Student: The site on this Bifidobacterium FHA domain-containing protein is made largely of strands bearing hydrophobic side chains. How does a nanobody cover such a greasy surface while satisfying the polar backbone at the strand edges?

The target: MPSTLVLGRKPAPQRLQDMVLTVPDHTGTVSRSHARIEITEDGLWITDLGSTNGTRVIDAEGKENVLRPGRRFEVLGKSRIFLGDVECSIIMSIHGRARL

The starting nanobody: QVQLVESGGGLVQAGGSLRLSCTASGRNLNLYGFAWFRQAPGKEREFLATVTPLVDFAYYMDSVKGRFTISRDKGKNTVYLQMDSLKPEDTAVYYCTAQDARNPDYQYWGQGTQVTVSS

Co-folded model of the target and the binder:
Amino acid sequence: MPSTLVLGRKPAPQRLQDMVLTVPDHTGTVSRSHARIEITEDGLWITDLGSTNGTRVIDAEGKENVLRPGRRFEVLGKSRIFLGDVECSIIMSIHGRARL
Amino acid sequence: QVQLVESGGGLVQAGGSLRLSCTASGRNLNLYGFAWFRQAPGKEREFLATVTPLVDFAYYMDSVKGRFTISRDKGKNTVYLQMDSLKPEDTAVYYCTAQDARNPDYQYWGQGTQVTVSS
Repeated sequence: MPSTLVLGRKPAPQRLQDMVLTVPDHTGTVSRSHARIEITEDGLWITDLGSTNGTRVIDAEGKENVLRPGRRFEVLGKSRIFLGDVECSIIMSIHGRARL
Repeated sequence: QVQLVESGGGLVQAGGSLRLSCTASGRNLNLYGFAWFRQAPGKEREFLATVTPLVDFAYYMDSVKGRFTISRDKGKNTVYLQMDSLKPEDTAVYYCTAQDARNPDYQYWGQGTQVTVSS
């Protein structure tokens, strides 16, 4: 079963299968339910959930991608994710899991 | 429903390294997010880092980014905090915490492990 995770400063499940992870927000820029991360058979995905301050993904080559709300974006390799001004790290696991 | 036990604390010189462990027990541990907090004497608890076994995701506070690494082993019952380049300001009781997968609050806390960094 695919794993889905809603990130935010006070996240709530939006789908039956959603799990939540709280991102303490010292900046005041993270929405309550800010973004969703999904692990599927096809890869690792992130979707901005209509956040006030947006979601950006900076890939391993340093290319910045500003996410369109509601559209899933594939995370490739080691990436830096910004929920508003809060930086998080995520990595696509090769044959298992990565630690960040 | 989840019990957390920290270990690995101790006395270390400034510039040194220490690895903390948090052993979790309970049912459905794959449904929990895990975090490390610390509390120095007279200060409020400070969030440090979080990881979840559901996805390969980590988040760090700026004060420890680049020096501390949170991880979880393949068995999923132990969460680690690798602390490098330690400073006297890192002296605190370090707590492992857990968040139920559907609740935004960190509800479960260990007893803590003391880390003392001498100059």

Tutor: In the starting model, CDR2 forms backbone hydrogen bonds with target S89 and I91, while CDR3 does so with V20. Binder F57 and Y59 lie against hydrophobic side chains. Numbering is sequential along each chain, rather than by an antibody scheme. All structures and binding effects here are computed and await experimental confirmation.

Student: What does F57L+A58T+A101L do to the nanobody?

Tutor: It ranks better and becomes the running best. In CDR3, L101 keeps alanine's contact with target M19 and backbone bond to V20, and also reaches L5 and L21. In CDR2, T58 preserves the bond to target S89, while L57 retains C88 but loses L7 and L21. Added hydrophobic burial at 101 may outweigh that loss, though the mutations aren't separated.

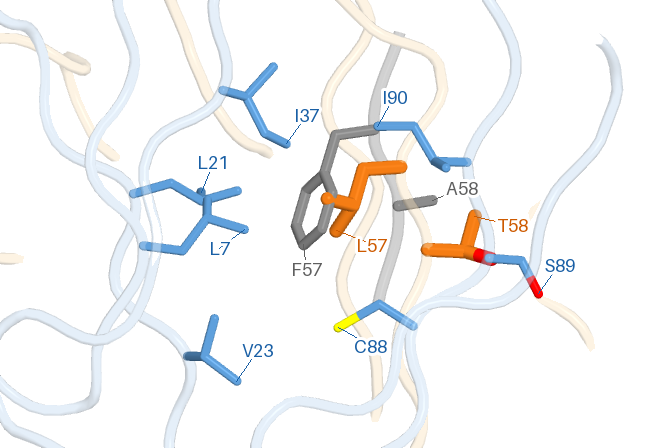
F57L and A58T near target L7, L21, C88 and S89, with old side chains gray, new ones orange and target residues blue. These views use one predicted model apiece and draw its polar contacts as dashes; the text follows the consensus of the predictions, so the two can differ.

Student: Building on that, what about L54V+D56F+Y59V+L101W?

Tutor: Predicted binding is weaker. The pose shifts, and V59 loses tyrosine's contacts with target V23, P24 and V86. W101 lies along target Q17 to M19, leaving L5 and L21, and the backbone bond to S89 disappears. Both loops seem to fit less well.

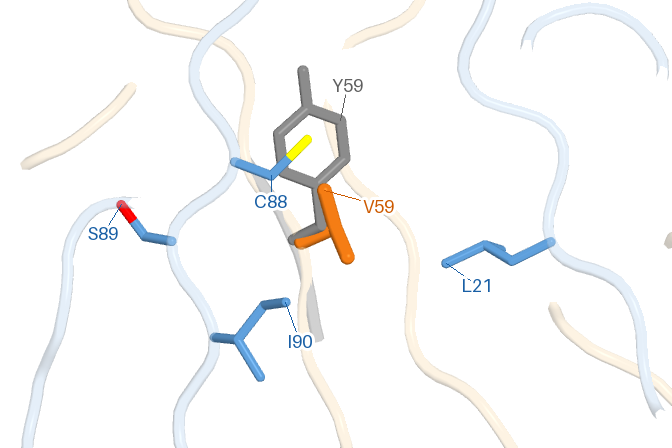
Y59V near target L21 and C88, with the old binder laid onto the new pose.

Student: And L54I+V55T+Y59F+Q99G?

Tutor: It ranks far worse, with no reliable docking arrangement. Phenylalanine lacks the hydroxyl that probably bonds to target P24, threonine adds polarity beside I39 and I90, and glycine removes the side chain lying against L21. Any of these could contribute.

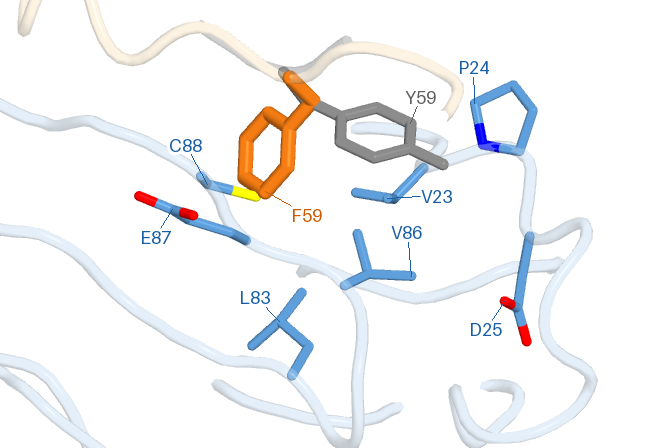
Y59F laid onto the earlier pose, near target V23, P24 and V86.

Student: How does T52L+Y106S fare?

Tutor: It is predicted to bind much more weakly, and its placement is uncertain. Binder T52 sits against target L21, where leucine may be too long. Serine probably cannot reach the T22 backbone as Y106 does.

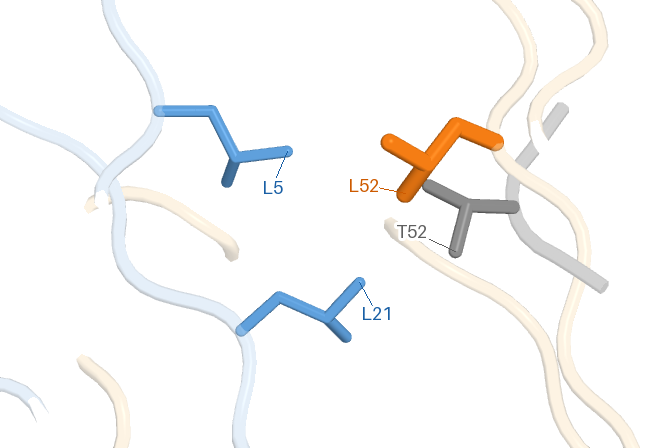
T52L near target L5 and L21.

Student: What happens with L31S+L101R?

Tutor: The pair is predicted to destabilize the complex. In CDR1, S31 only grazes target M19, which leucine rests against. R101 keeps the backbone bond to V20 but loses L5 and L21, plausibly because its charged tip suits that greasy patch poorly.

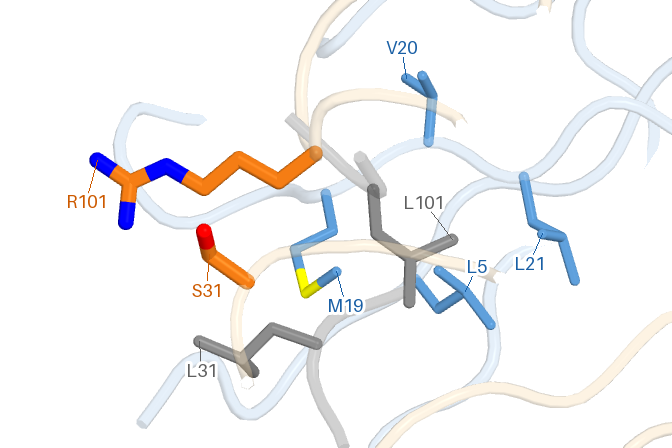
L101R and L31S near target L5, M19 and L21.

Student: What about P53V+V55T+L57P+Y59L, all in CDR2?

Tutor: That candidate ranks far worse. In a shifted pose, T55 hardly meets the target, P57 leaves C88, and L59 moves from the P24 region to I39. The bond between binder T58 and target S89 breaks, suggesting that proline disturbs the strand pairing.

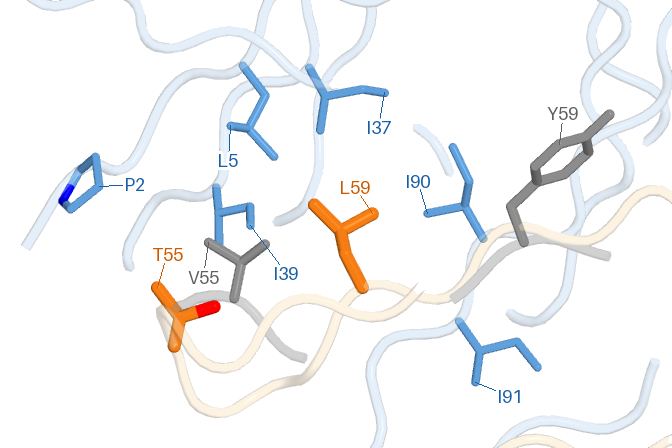
Y59L and V55T near target I39 and I90, with the old binder laid onto the new pose.

Student: And Y59D+L101Y?

Tutor: Predicted binding is far weaker, and no dependable pose emerges. Aspartate would replace a ring against target V23, P24, V86 and C88 with a charge that is costly to bury. Tyrosine may also fit poorly in leucine's place.

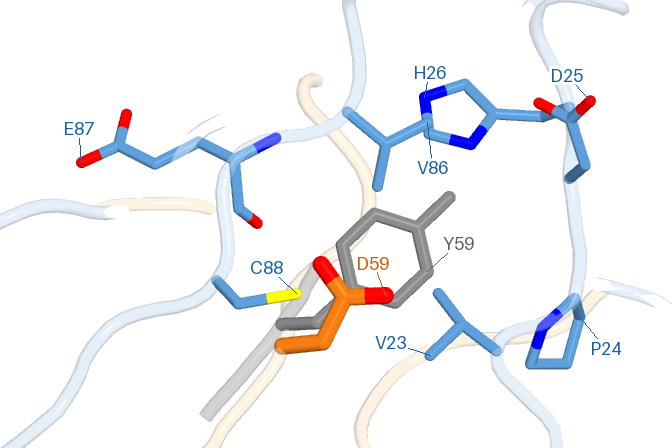
Y59D near target V23, P24, V86 and C88.

Student: What comes of L57P+Q99P?

Tutor: It ranks far worse, with the binder's position unresolved. L57 contacts target C88, and Q99 bonds to the backbone of V20 and T22. Proline donates no hydrogen bonds and restricts the backbone, so it could distort either loop.

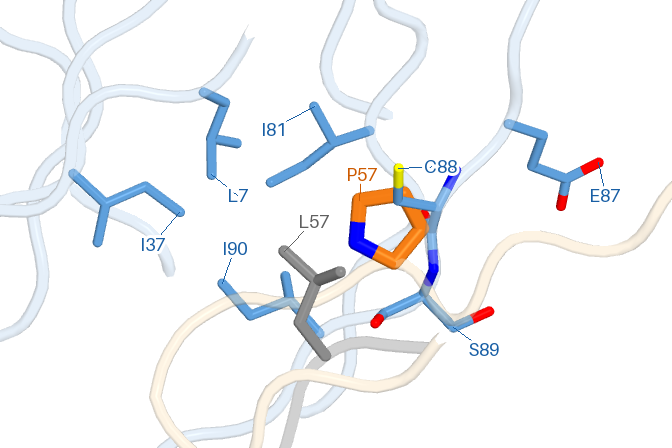
L57P laid onto the earlier pose, near target C88 and S89.

Student: How about Y59W+R102Q?

Tutor: This candidate is predicted to bind more weakly. W59 spreads onto target L21 and T22 but loses V86 and the hydrogen bond to P24. Position 102 is only loosely engaged with either side chain. A larger ring apparently doesn't replace tyrosine's particular fit.

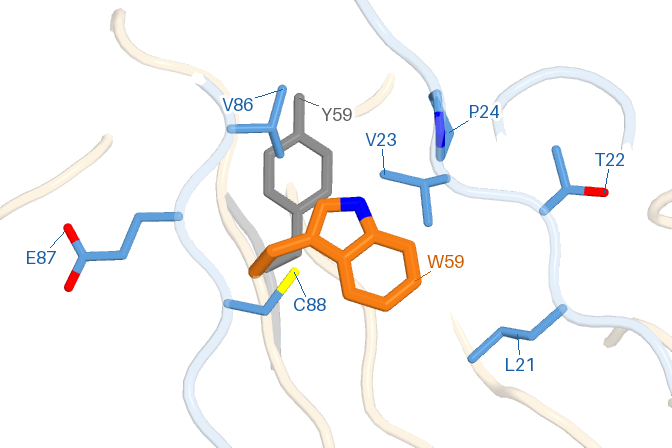
Y59W near target L21, T22, P24 and V86.

Student: What does N30Y+P53R+Y106I do?

Tutor: It ranks worse. Binder Y30 and R53, at previously unengaged positions, merely brush the target's C-terminal tail. I106 loses tyrosine's hydrogen bond to target T22, and binder Q99 loses its bond to V20, which may explain the decline.

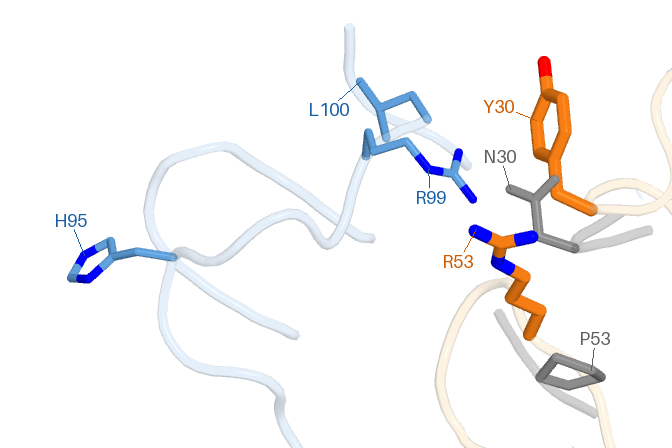
N30Y and P53R near target H95, R99 and L100.

Student: And L31S+P53R?

Tutor: Predicted binding weakens. S31 gives up leucine's contact with target M19, R53 finds no lasting partner, and binder L54 leaves I39. Lost hydrophobic cover is a plausible cause.

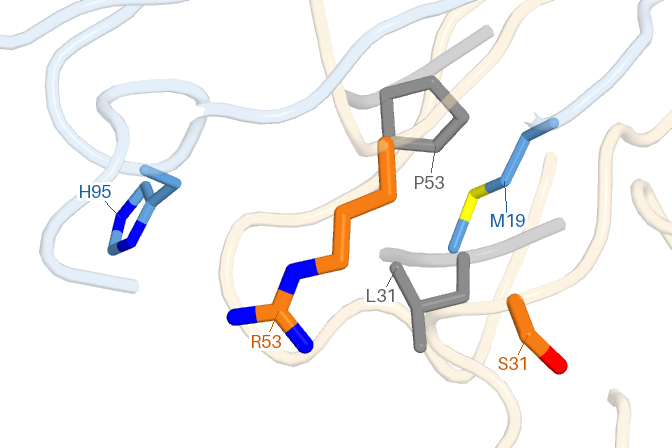
P53R and L31S near target M19 and H95.

Student: What about G33A+T52V?

Tutor: It is predicted to stabilize the complex, and becomes the running best. A33 lightly touches target L21, and V52 keeps threonine's contact there. Replacing a hydroxyl with a methyl may suit that leucine without adding bulk. The pose also shifts, bringing binder P53 onto target L100 and costing binder Q99 its bonds to V20 and T22, so the cause is uncertain.

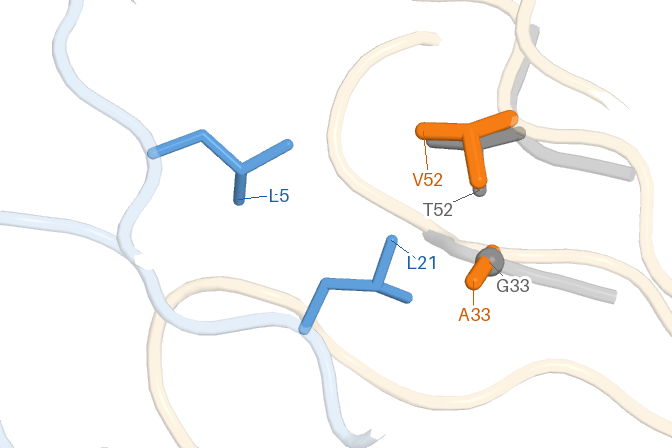
T52V and G33A near target L5 and L21.

Student: From there, how does L29F+N30S+P53S+L101I fare?

Tutor: It ranks far worse. Binder positions 29, 30 and 53 all lose touch with target L100. I101 retains L5 and M19 but misses L21, hinting that side-chain shape matters as well as hydrophobicity.

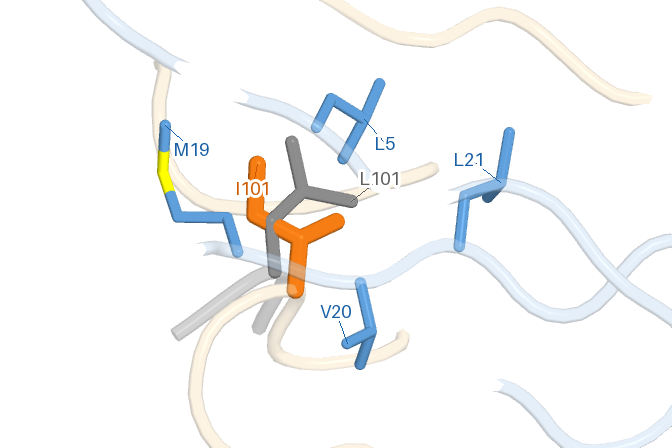
L101I near target L5, M19 and L21.

Student: And A33Q+L54Y+D56N+L101E?

Tutor: Predicted binding is much weaker. The pose shifts, and although Q33 settles against target L21 and Y54 reaches P2, N56 loses the backbone bond to I91. E101 leaves L5 and L21, where a carboxylate is probably unwelcome.

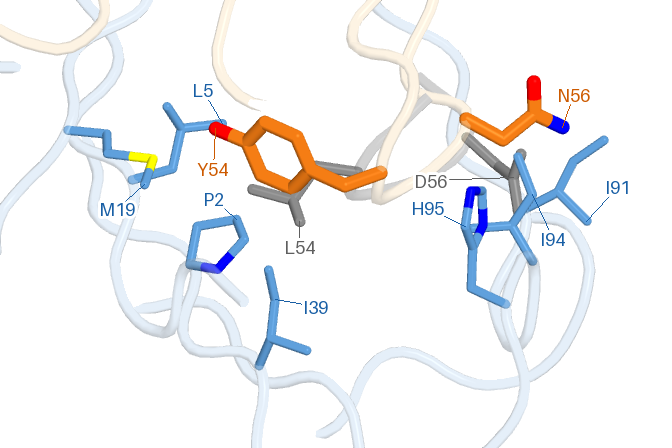
L54Y and D56N near target P2, M19, I39 and I91.

Student: What happens with L54V+V55Y+D56Q+L101A?

Tutor: The candidate ranks far worse. Y55 gains hydrogen bonds to the backbone of target T4 and L5, and Q56 bonds to S93. However, V54 loses I39, A101 loses L5 and L21, and the shifted pose puts binder K65 near the similarly charged target R80. The new bonds apparently cannot compensate.

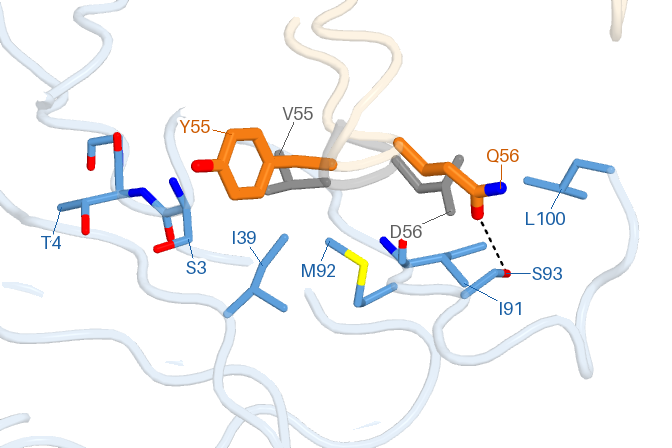
V55Y and D56Q near target T4, L5, I91 and S93.

Student: What about P53W+L57F+R102L+D105S?

Tutor: It is predicted to bind more tightly and becomes the running best. The restored F57 extends beyond target C88 to L7, L21, I37 and I90. L102 covers M19 as arginine does, without the charge. W53 loses proline's contact with target L100, and position 105 stays unengaged. Filling the hydrophobic pocket at 57 is the likeliest explanation, though it isn't isolated.

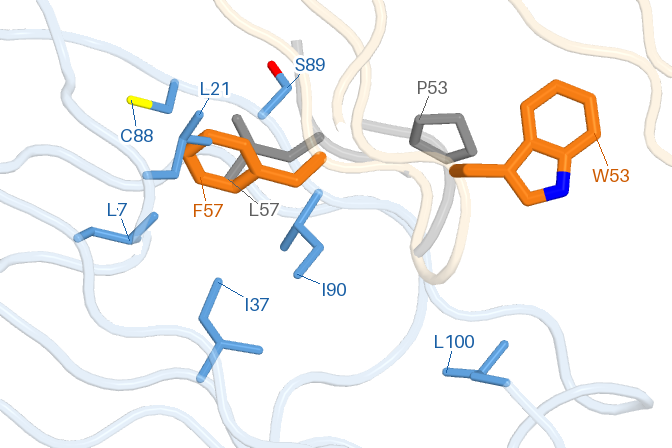
L57F and P53W with target L7, L21, I37, C88, I90 and L100.

Student: On that background, what does N30K+V55D+Y59T do?

Tutor: Predicted binding is far weaker, with no trustworthy pose. Aspartate would bring charge to valine's place among target I39, L44 and I90, and threonine is probably too short to replace Y59 at P24. Binder N30 has little contact to lose.

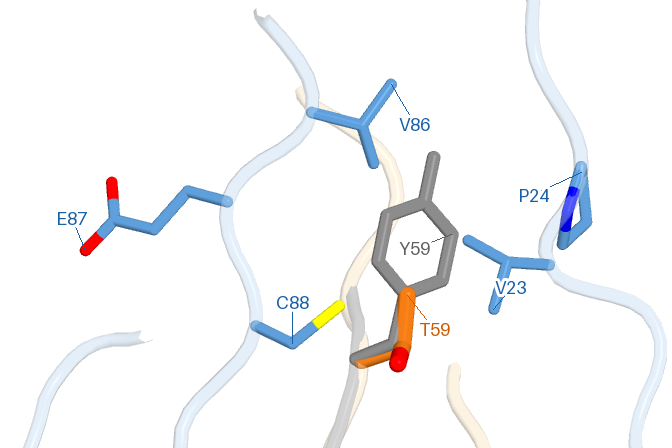
Y59T laid onto the earlier pose, near target V23, P24 and V86.

Student: And V55Y+D56F+L101G+L102N?

Tutor: It ranks far worse. Y55 adds target L5 and I37, and F56 keeps the bond to I91. G101 still bonds to V20 but uncovers M19 and L21, and N102 leaves M19 too. Backbone pairing seems insufficient without that side-chain cover.

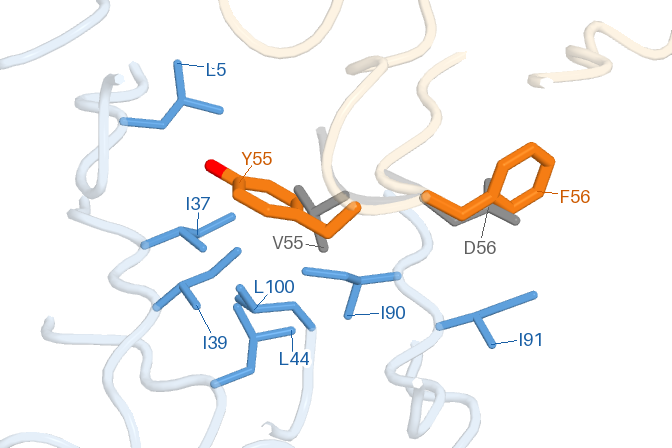
V55Y and D56F near target L5, I37, I39 and I91.

Student: How does D56G+F57L+D100L+Q107V fare?

Tutor: It is predicted to destabilize the complex greatly. G56 loses the backbone bond to target I91, perhaps through added flexibility, and L57 gives up L7, L21 and I37. Binder positions 100 and 107 make no lasting contact before or after.

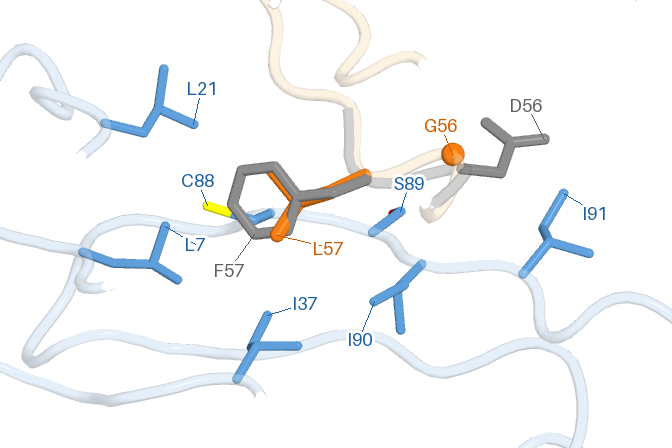
F57L and D56G near target L7, L21, I37 and I91.

Student: Which design is best overall?

Tutor: The candidate that adds P53W+L57F+R102L+D105S. It ranks far better than the start and has a confidently predicted interface. With F57 restored, its net mutations are G33A+T52V+P53W+A58T+A101L+R102L+D105S.

Its sequence: QVQLVESGGGLVQAGGSLRLSCTASGRNLNLYAFAWFRQAPGKEREFLATVVWLVDFTYYMDSVKGRFTISRDKGKNTVYLQMDSLKPEDTAVYYCTAQDLLNPSYQYWGQGTQVTVSS

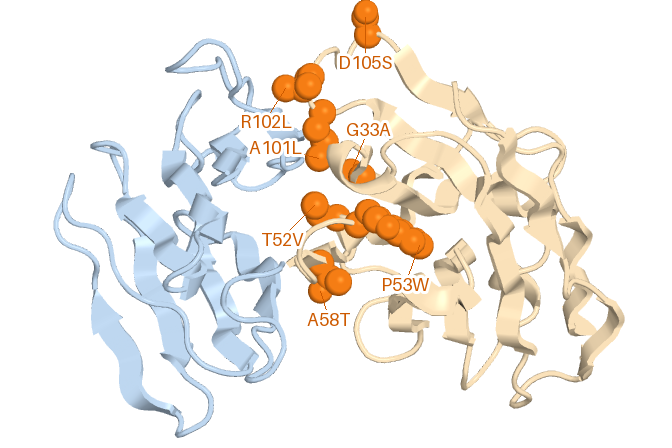
The final complex, target pale blue and binder pale orange, with side chains that differ from the start as orange spheres.

Student: So what does this target want from a binder?

Tutor: The predictions favor backbone pairing supported by well-fitted hydrophobic side chains, although every candidate combines mutations, so individual preferences are inferences. Binder D56 and T58 pair with target I91 and S89, and L101 pairs with V20.

In CDR2, they favor compact valines at 52 and 55, against target L5 and the I39, L44 and I90 patch, with leucine at 54 beside I39. Phenylalanine at 57 fills the pocket around L7, L21, I37 and C88, and tyrosine at 59 both covers P24 and bonds to its backbone. In CDR3, leucine at 101 covers target M19 and L21, helped at M19 by L102. Framework F47 and M61 rest on target P24 and H26, and K65 forms a salt bridge with E87.

The predictions disfavor charge at 55, 59 or 101, proline at 57, glycine at 56, and replacing Y59 or L101. Extra bulk or new hydrogen bonds are a poor trade when they come with the loss of this hydrophobic fit.